Interviewer: Two sequences frame this conversation. The first is a flavoprotein domain-containing protein from bacteria, possibly one domain of a longer chain.
Target: MFDILVLLPCTGNTIAKLANGITDTPALMAAKAHLRNNRPLLISLSTNDALGMNMKNIGILMNTKHIFFIPFAQDNPGKKPNSMISHTELLIPSIEAALEGRQIQPVIGGAPCVE
The second is a nanobody, numbered straight along the chain shown rather than by an antibody scheme.
Starting binder: QVQLVESGGGLVQAGGSLRLSCAVSGRTSSTFAVGWFRQAPGKEREFVATIRWSSGDTLYADSVKGRFTISRDTAKNMVFLQMNSLKIEDTALYYCAVLPFLLVGGPSDENVYQYWGQGTQVTVSS

This is the structural model for those sequences.
């Protein structure tokens, strides 16, 4: 069994099913098995409804032990106001943090820190 | 903590064949997949093929399907890329790479591979 499971990309449907305990796909079954063994699950969010109906599901998962996120942000706030996507260049640092039980910060952000 | 050494590159005429090898050493116990990528001069690195270590399941880039075959030898910790019907556009520096964690998703994304070899040059002439 591997030390960490990475869902990349993790779609809105997968987010919703995971948050609600639905395990009707091989991906969701693997995630449930990993969490059952107290091993980290790293989510690379990619969904058009992150700030819509899926916001509650993202909140559930962010408050779930052993679940961590690659930092994410709105990709196109002008044309896709509810869409969010992960900064996949932060994959390896996110894995390293998750293996230590830490959520890499900042977890939500679109641009560098504003001065 | 994982070292990769590619070999088998060289000069070959169009239509010819080469077999690349990748020796994986160091801490190899958590290998999920081993992939081949290539970079032609002036171009970005691109996915060629990957093989899942436990199952032998493969995935190929559309540009190489039917011509290239990836395989592995789990006893020797070796991965191979058999390249047939080579074209001039296959000229590139070829890298093997290791994915050392459980992935549900796209194993063709170079960003999911943590360890990389130095590359072996393949040059296809007319």
């Amino acid at each position: 069994m591997f030390d960490i499971l990475v869902l990349l990309p993790c779609t809105g449907n997968t987010i919703a099913k995971l948050a609600n305990g639905i395990t009707d796909t091989p991906a969701l079954m693997a995630a449930k098995a990993h969490l059952r063994n107290n091993r980290p699950l790293l989510i690379s969010l990619s969904t058009n409804d992150a700030l819509g109906m899926n916001m509650k599901n993202i909140g559930i998962l962010m408050n779930t032990k052993h679940i961590f996120f690659i930092p994410f942000a709105q990709d196109n706030p002008g044309k896709k106001p509810n869409s969010m996507i992960s900064h996949t260049e932060l994959l390896i640092p996110s894995i390293e943090a998750a293996l230590e039980g830490r959520q890499i910060q900042p977890v939500i952000g679109g641009a560098p820190c504003v001065e | 903590q994982v070292q990769l050494v590619e070999s088998g590159g060289g000069l070959v005429q169009a239509g010819g064949s080469l077999r690349l090898s990748c020796a994986v050493s160091g801490r190899t116990s958590s290998t999920f997949a081993v992939g081949w990528f290539r970079q032609a001069p002036g171009k970005e690195r691109e996915f060629v093929a990957t093989i899942r270590w436990s199952s032998g399941d493969t995935l190929y880039a559309d540009s190489v399907k039917g011509r290239f075959t990836i395989s592995r030898d789990t006893a020797k910790n070796m991965v191979f890329l058999q390249m047939n019907s080579l074209k001039i556009e296959d000229t590139a520096l070829y890298y093997c790479a290791v994915l050392p964690f459980l992935l549900v998703g796209g194993p063709s994304d170079e960003n999911v591979y943590q360890y990389w070899g130095q590359g072996t040059q393949v040059t296809v002439s007319s």
Where do they meet?

Designer: Mostly through the binder's CDR3, which runs beside a greasy target strand, Ile4 to Leu8. The backbones of the binder's Leu102, Val104 and Gly106 hydrogen-bond to that strand's backbone. Around them, the binder's Phe101 sits against the target's Val6 and Ile95, Leu102 against Phe2 and Leu5, Leu103 against Val6, and Val104 against Leu7 and Ala27. Further along, Val112 meets the target's Leu8 and Leu91, and Gln114 meets Ile92. From CDR1, Ser30 and Phe32 touch the target's Phe2. Structures and verdicts alike are computed; nothing here is a laboratory measurement.

Interviewer: The first step is V104T+N111L, both in CDR3. How does it fare against the starting design, which is the incumbent?

Designer: It is far inferior by the score, so the incumbent stays. Val104 fills a greasy spot by the target's Leu7 and Ala27, while Asn111 only grazes Thr88 and Leu91. The variant has no reliable predicted placement, so there are no new contacts to read. Threonine's polarity may suit that spot poorly, but the edits come together and neither can be blamed alone.

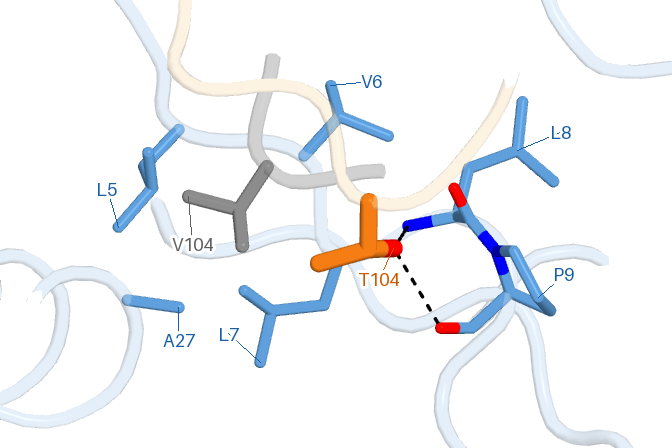
Close-up of V104T in the binder, old side chain gray and new one orange, with target residues Leu5, Val6, Leu7, Leu8, Pro9 and Ala27 in blue. Throughout, dashed lines are the polar contacts of just the one model drawn; the text counts only contacts that most of the models share.

Interviewer: Next is F32Y+F101W, one aromatic exchanged in CDR1 and another in CDR3.

Designer: Predicted binding is much weaker, and the incumbent is kept. Phe32 lies on the target's Phe2, and Phe101 on Val6 and Ile95. With the new pair, the model can't settle the binder on the site. Tryptophan's extra bulk is one possible reason, though the pairing leaves that open.

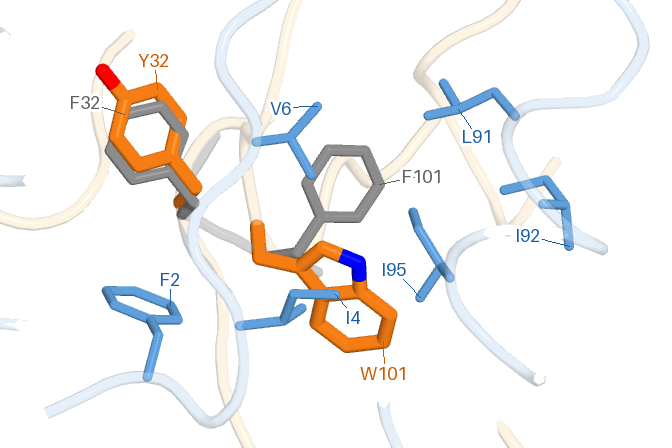
Close-up of F32Y and F101W, the variant laid onto the earlier design's pose, with target residues Phe2, Ile4, Val6, Leu91, Ile92 and Ile95.

Interviewer: Then G105P+V112Q, again in CDR3?

Designer: This is predicted to be severely damaging, and it isn't carried forward. Gly105 has only a light contact with the target's Leu8, but Val112 nestles against Leu8 and Leu91. No dependable arrangement replaces those contacts. Glutamine probably puts unwelcome polarity between two leucines; what proline contributes can't be separated.

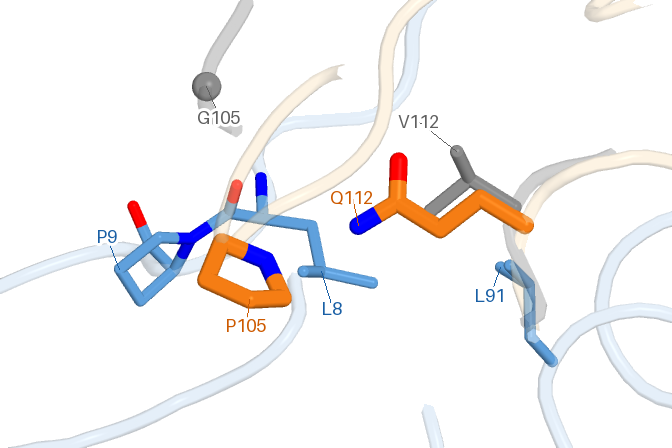
Close-up of G105P and V112Q, the variant laid onto the earlier design's pose, with target residues Leu8, Pro9 and Leu91.

Interviewer: S30W is a single edit in CDR1, from a very small side chain to a very large one.

Designer: It is expected to be a far weaker binder than the incumbent, which stands. Ser30 touches the target's Phe2, and that contact has no trustworthy counterpart in the variant. Since this edit is alone, the loss belongs to it. Sheer size is the likely trouble.

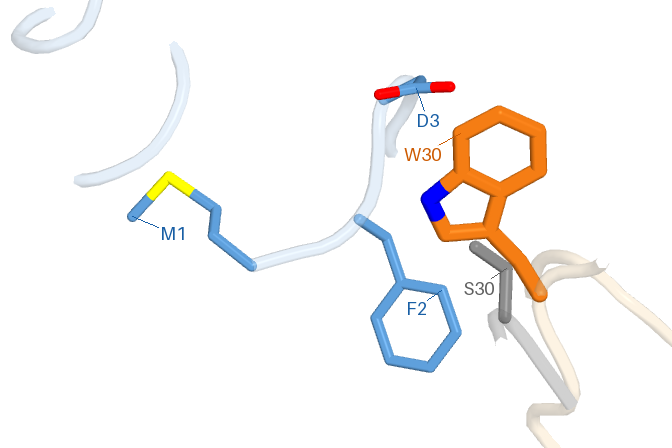
Close-up of S30W, the variant laid onto the earlier design's pose, with target residues Met1, Phe2 and Asp3.

Interviewer: The next step is P100F+F101D, neighbours in CDR3.

Designer: By the score it is inferior by a wide margin, and the incumbent remains. Pro100 brushes the target's Phe2, whereas Phe101 rests on Val6 and Ile95. The variant's predicted position is too uncertain to interpret. A negative charge facing valine and isoleucine is a plausible cause, but P100F changes at the same time.

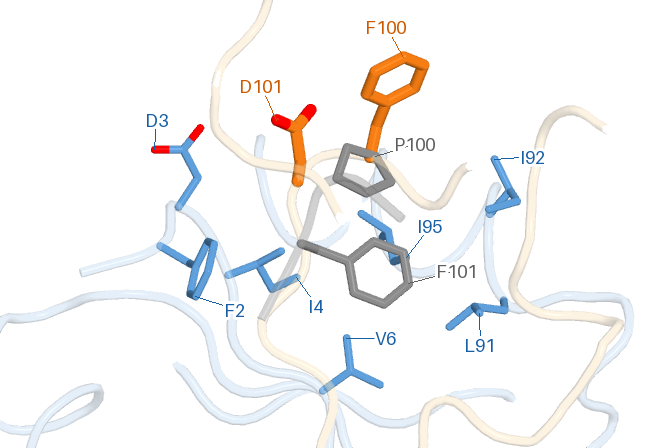
Close-up of P100F and F101D, with target residues Phe2, Asp3, Ile4, Val6, Leu91, Ile92 and Ile95.

Interviewer: L102I+G105T looks gentler. What happens in CDR3 there?

Designer: It is again predicted to be highly damaging, so it is dropped. Leu102 covers the target's Phe2 and Leu5, and its backbone bonds to Ile4 and Val6; Gly105 lightly meets Leu8. None of this can be traced in the variant. Leucine and isoleucine are equally greasy, and the contacts don't explain so large a loss.

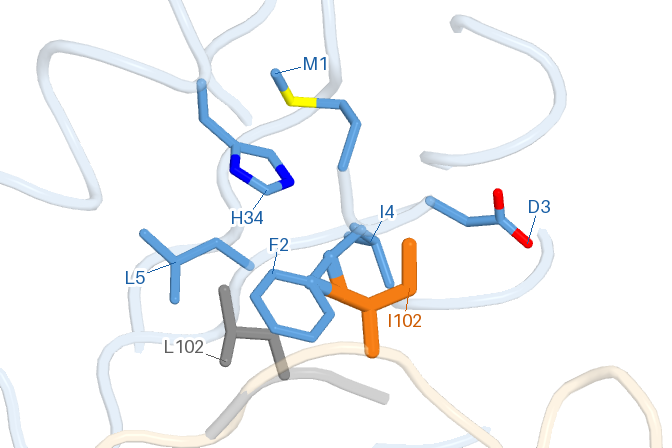
Close-up of L102I, with target residues Met1, Phe2, Asp3, Ile4, Leu5 and His34.

Interviewer: And S30V+V112L, which puts greasy side chains at one position in CDR1 and one in CDR3?

Designer: A much weaker binder is expected, and the incumbent holds. Ser30 contacts the target's Phe2, and Val112 contacts Leu8 and Leu91. Both replacements are larger and neither is polar, yet the variant finds no secure placement. Added size may be poorly tolerated, but the pair doesn't show where.

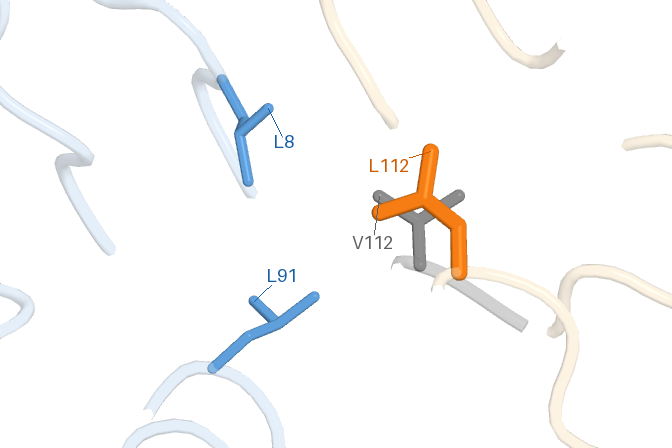
Close-up of V112L, with target residues Leu8 and Leu91.

Interviewer: T31S+F101Y makes two small changes, one in each loop.

Designer: Small as they look, they are far inferior by the score, and the incumbent is unchanged. Thr31 skims the target's Phe2, while Phe101 lies on Val6 and Ile95. The variant offers no firm contacts for comparison, and nothing in the old ones accounts for the size of the drop.

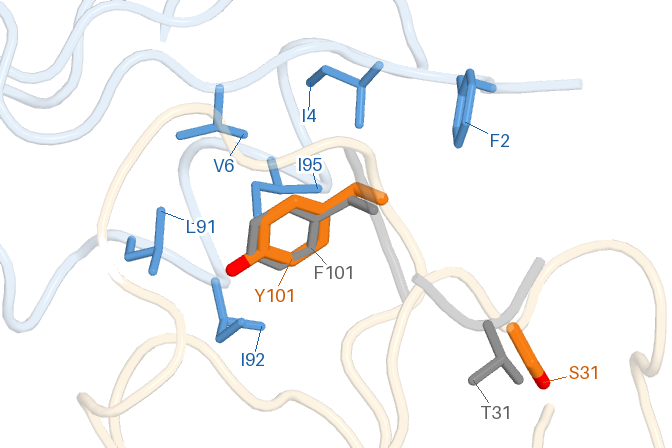
Close-up of T31S and F101Y, with target residues Phe2, Ile4, Val6, Leu91, Ile92 and Ile95.

Interviewer: F101Y returns in the next step, now as F101Y+N111D within CDR3.

Designer: Predicted binding is much weaker here too, and neither edit is kept. Asn111 sits lightly by the target's Thr88 and Leu91. The prediction gives no steady position for Tyr101 or Asp111. A negative charge near Leu91 may be unfavourable, though the two edits can't be told apart.

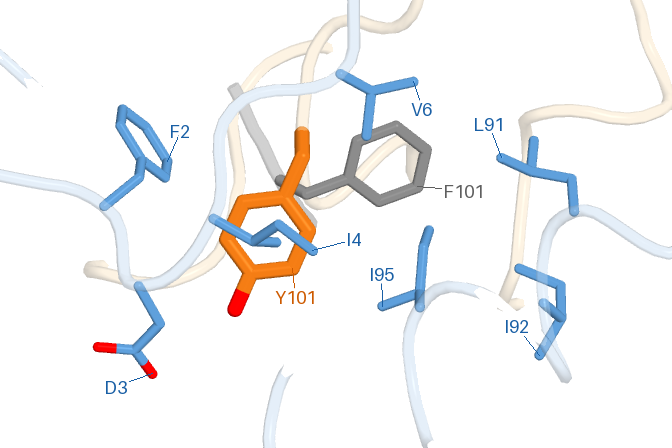
Close-up of F101Y, the variant laid onto the earlier design's pose, with target residues Phe2, Asp3, Ile4, Val6, Leu91, Ile92 and Ile95.

Interviewer: What about V104I+G105D, side by side in CDR3?

Designer: That combination is predicted to be strongly damaging, and the incumbent stays. Val104 is held by backbone bonds to the target's Val6 and Leu8 and touches Leu7 and Ala27; Gly105 just reaches Leu8. The variant can't be placed with confidence. Aspartate's charge beside Leu8 is the more suspicious change, but only as an inference.

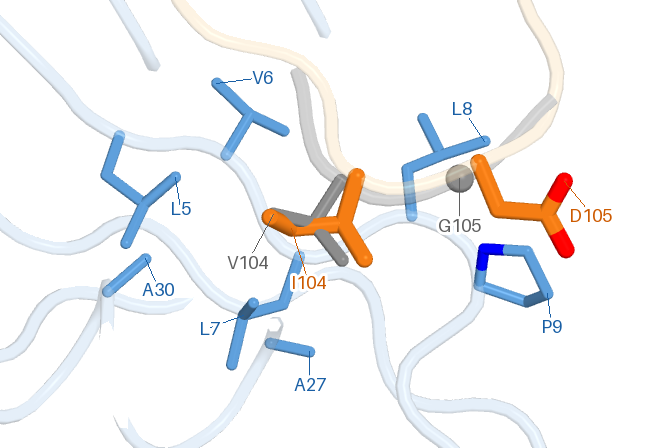
Close-up of V104I and G105D, with target residues Leu5, Val6, Leu7, Leu8, Pro9, Ala27 and Ala30.

Interviewer: D109I+V112K swaps an acid for a greasy residue and a greasy residue for a base, both in CDR3.

Designer: It scores far below the incumbent and is set aside. Asp109 has a marginal contact with the target's Leu8, and Val112 a fuller one with Leu8 and Leu91. Those can't be followed into the variant. Lysine's charge probably sits badly against the leucines, with D109I as a confounder.

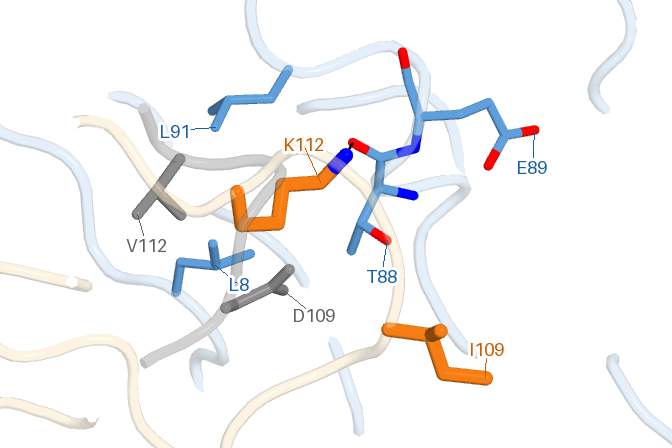
Close-up of D109I and V112K, with target residues Leu8, Thr88, Glu89 and Leu91.

Interviewer: Now F101Y+N111L, both in CDR3 and both seen before with other partners.

Designer: This one is far superior by the score and becomes the incumbent. Tyr101 keeps the target's Val6 and Ile95 and adds Ile4. Leu111 still makes light contact with Thr88 and Leu91, now also with Glu89. Gly106's backbone bond to Leu8 disappears, so the gain comes despite a loss. With Tyr101 present in both, Leu111 does far better than Asp111, perhaps because a greasy side chain suits Leu91. The separate value of each edit remains unknown.

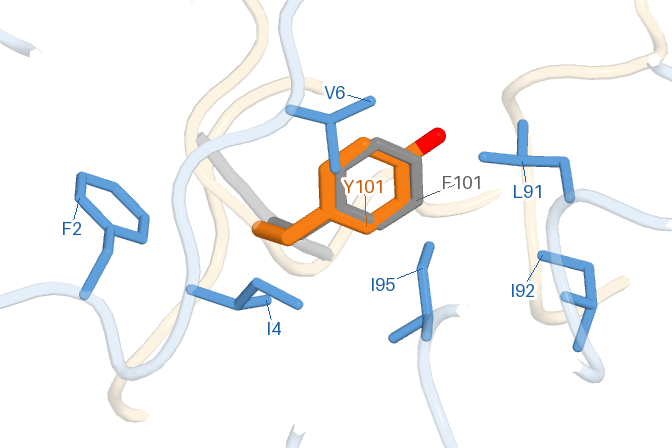
Close-up of F101Y, with target residues Phe2, Ile4, Val6, Leu91, Ile92 and Ile95.

Interviewer: On that new incumbent, the next step is V104I+Q114M, still in CDR3.

Designer: The pair is predicted to be advantageous, and both edits are carried forward. Ile104 keeps its backbone bonds to the target's Val6 and Leu8 and its contacts with Leu7 and Ala27, while adding Leu5. Gln114 touches only Ile92; Met114 also meets Phe2 and Ile95. More greasy surface on a greasy site is a reasonable explanation, shared between the two.

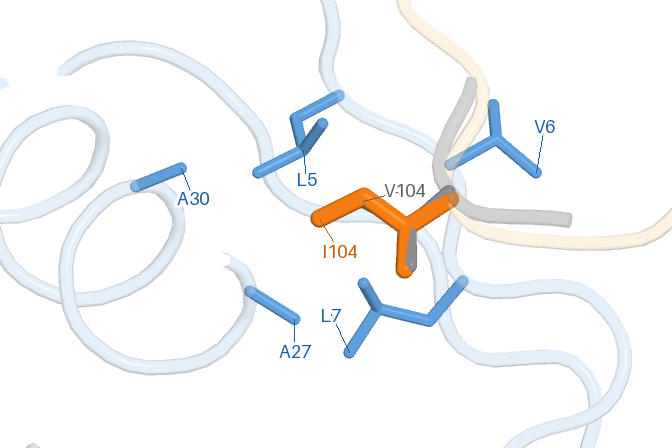
Close-up of V104I, with target residues Leu5, Val6, Leu7, Ala27 and Ala30.

Interviewer: T31N is a lone edit in CDR1. Does it help?

Designer: No, it is inferior by the score, and the incumbent is retained. Thr31 merely grazes the target's Met1. Asn31 makes a fuller contact there, and the binder's Ser29 joins it. The contacts therefore don't explain the result: they grow while predicted binding weakens.

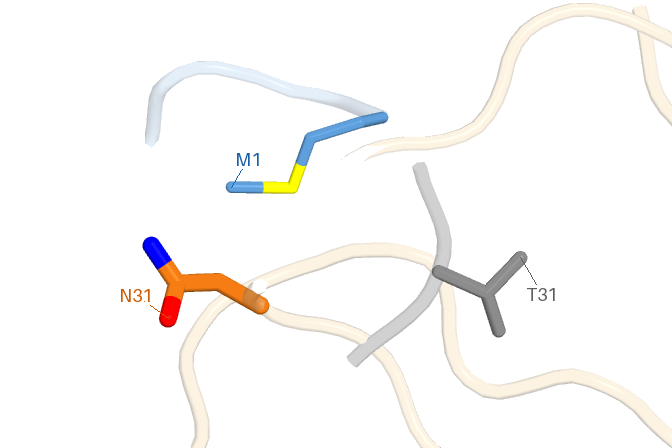
Close-up of T31N, the old binder laid onto the new pose, with target residue Met1.

Interviewer: And D109R, a single edit that reverses a charge in CDR3?

Designer: It is expected to be a stronger binder, and it becomes the incumbent. In the previous design, Asp109 has no lasting contact with the target. Arg109 lies against Leu8, and its side chain hydrogen-bonds to that residue's backbone. Arginine's greater length plausibly lets it reach what aspartate doesn't, and here the gain belongs to one edit.

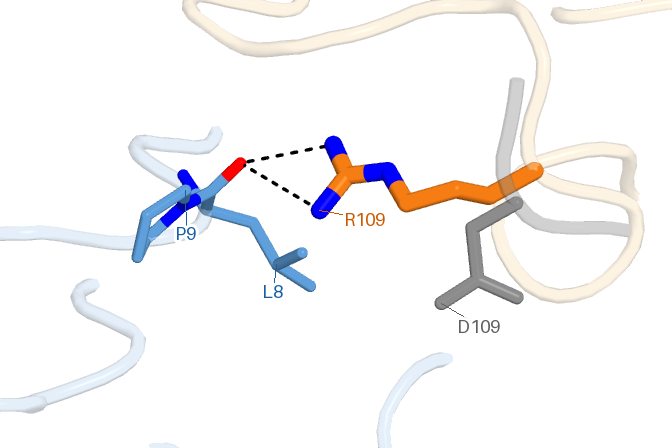
Close-up of D109R, with target residues Leu8 and Pro9.

Interviewer: Which design stands at the end?

Designer: The one with D109R, which also carries F101Y+N111L and V104I+Q114M. It is predicted to be a far stronger binder than the starting design.
Final design: QVQLVESGGGLVQAGGSLRLSCAVSGRTSSTFAVGWFRQAPGKEREFVATIRWSSGDTLYADSVKGRFTISRDTAKNMVFLQMNSLKIEDTALYYCAVLPYLLIGGPSRELVYMYWGQGTQVTVSS

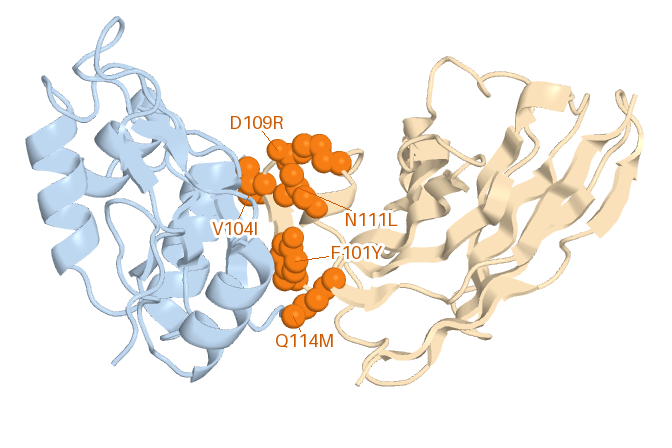
The whole final complex, target pale blue and binder pale orange, with the side chains that differ from the start shown as orange spheres.

Interviewer: So what does this target want from a binder?

Designer: The predictions favor a greasy CDR3 alongside the Ile4 to Leu8 strand, with backbone hydrogen bonds from binder positions 102 and 104. Position 104 wants a greasy side chain: isoleucine does well beside Met114, while threonine fails in a pair. Position 102 keeps leucine; isoleucine is tried only alongside G105T, so the doubt remains.

At 101, an aromatic residue suits Val6 and Ile95, but tyrosine succeeds only with Leu111, and the pairs containing tryptophan or aspartate fail. Leucine at 111 and methionine at 114 belong to winning pairs, so their individual shares are unproven. Position 109 has the clearest lesson: a long arginine that can reach Leu8's backbone.

Interviewer: And what should a designer avoid?

Designer: Disturbing valine at 112 looks risky, since glutamine, leucine and lysine all fail there, though always with a partner. The same caution covers glycine at 105, where proline, threonine and aspartate fail in pairs. In CDR1, small Ser30 is best left alone: tryptophan fails by itself, and valine fails in a pair. Thr31 is also worth keeping, because asparagine alone weakens predicted binding even as it adds contact. More contact, then, is no guarantee of a better design.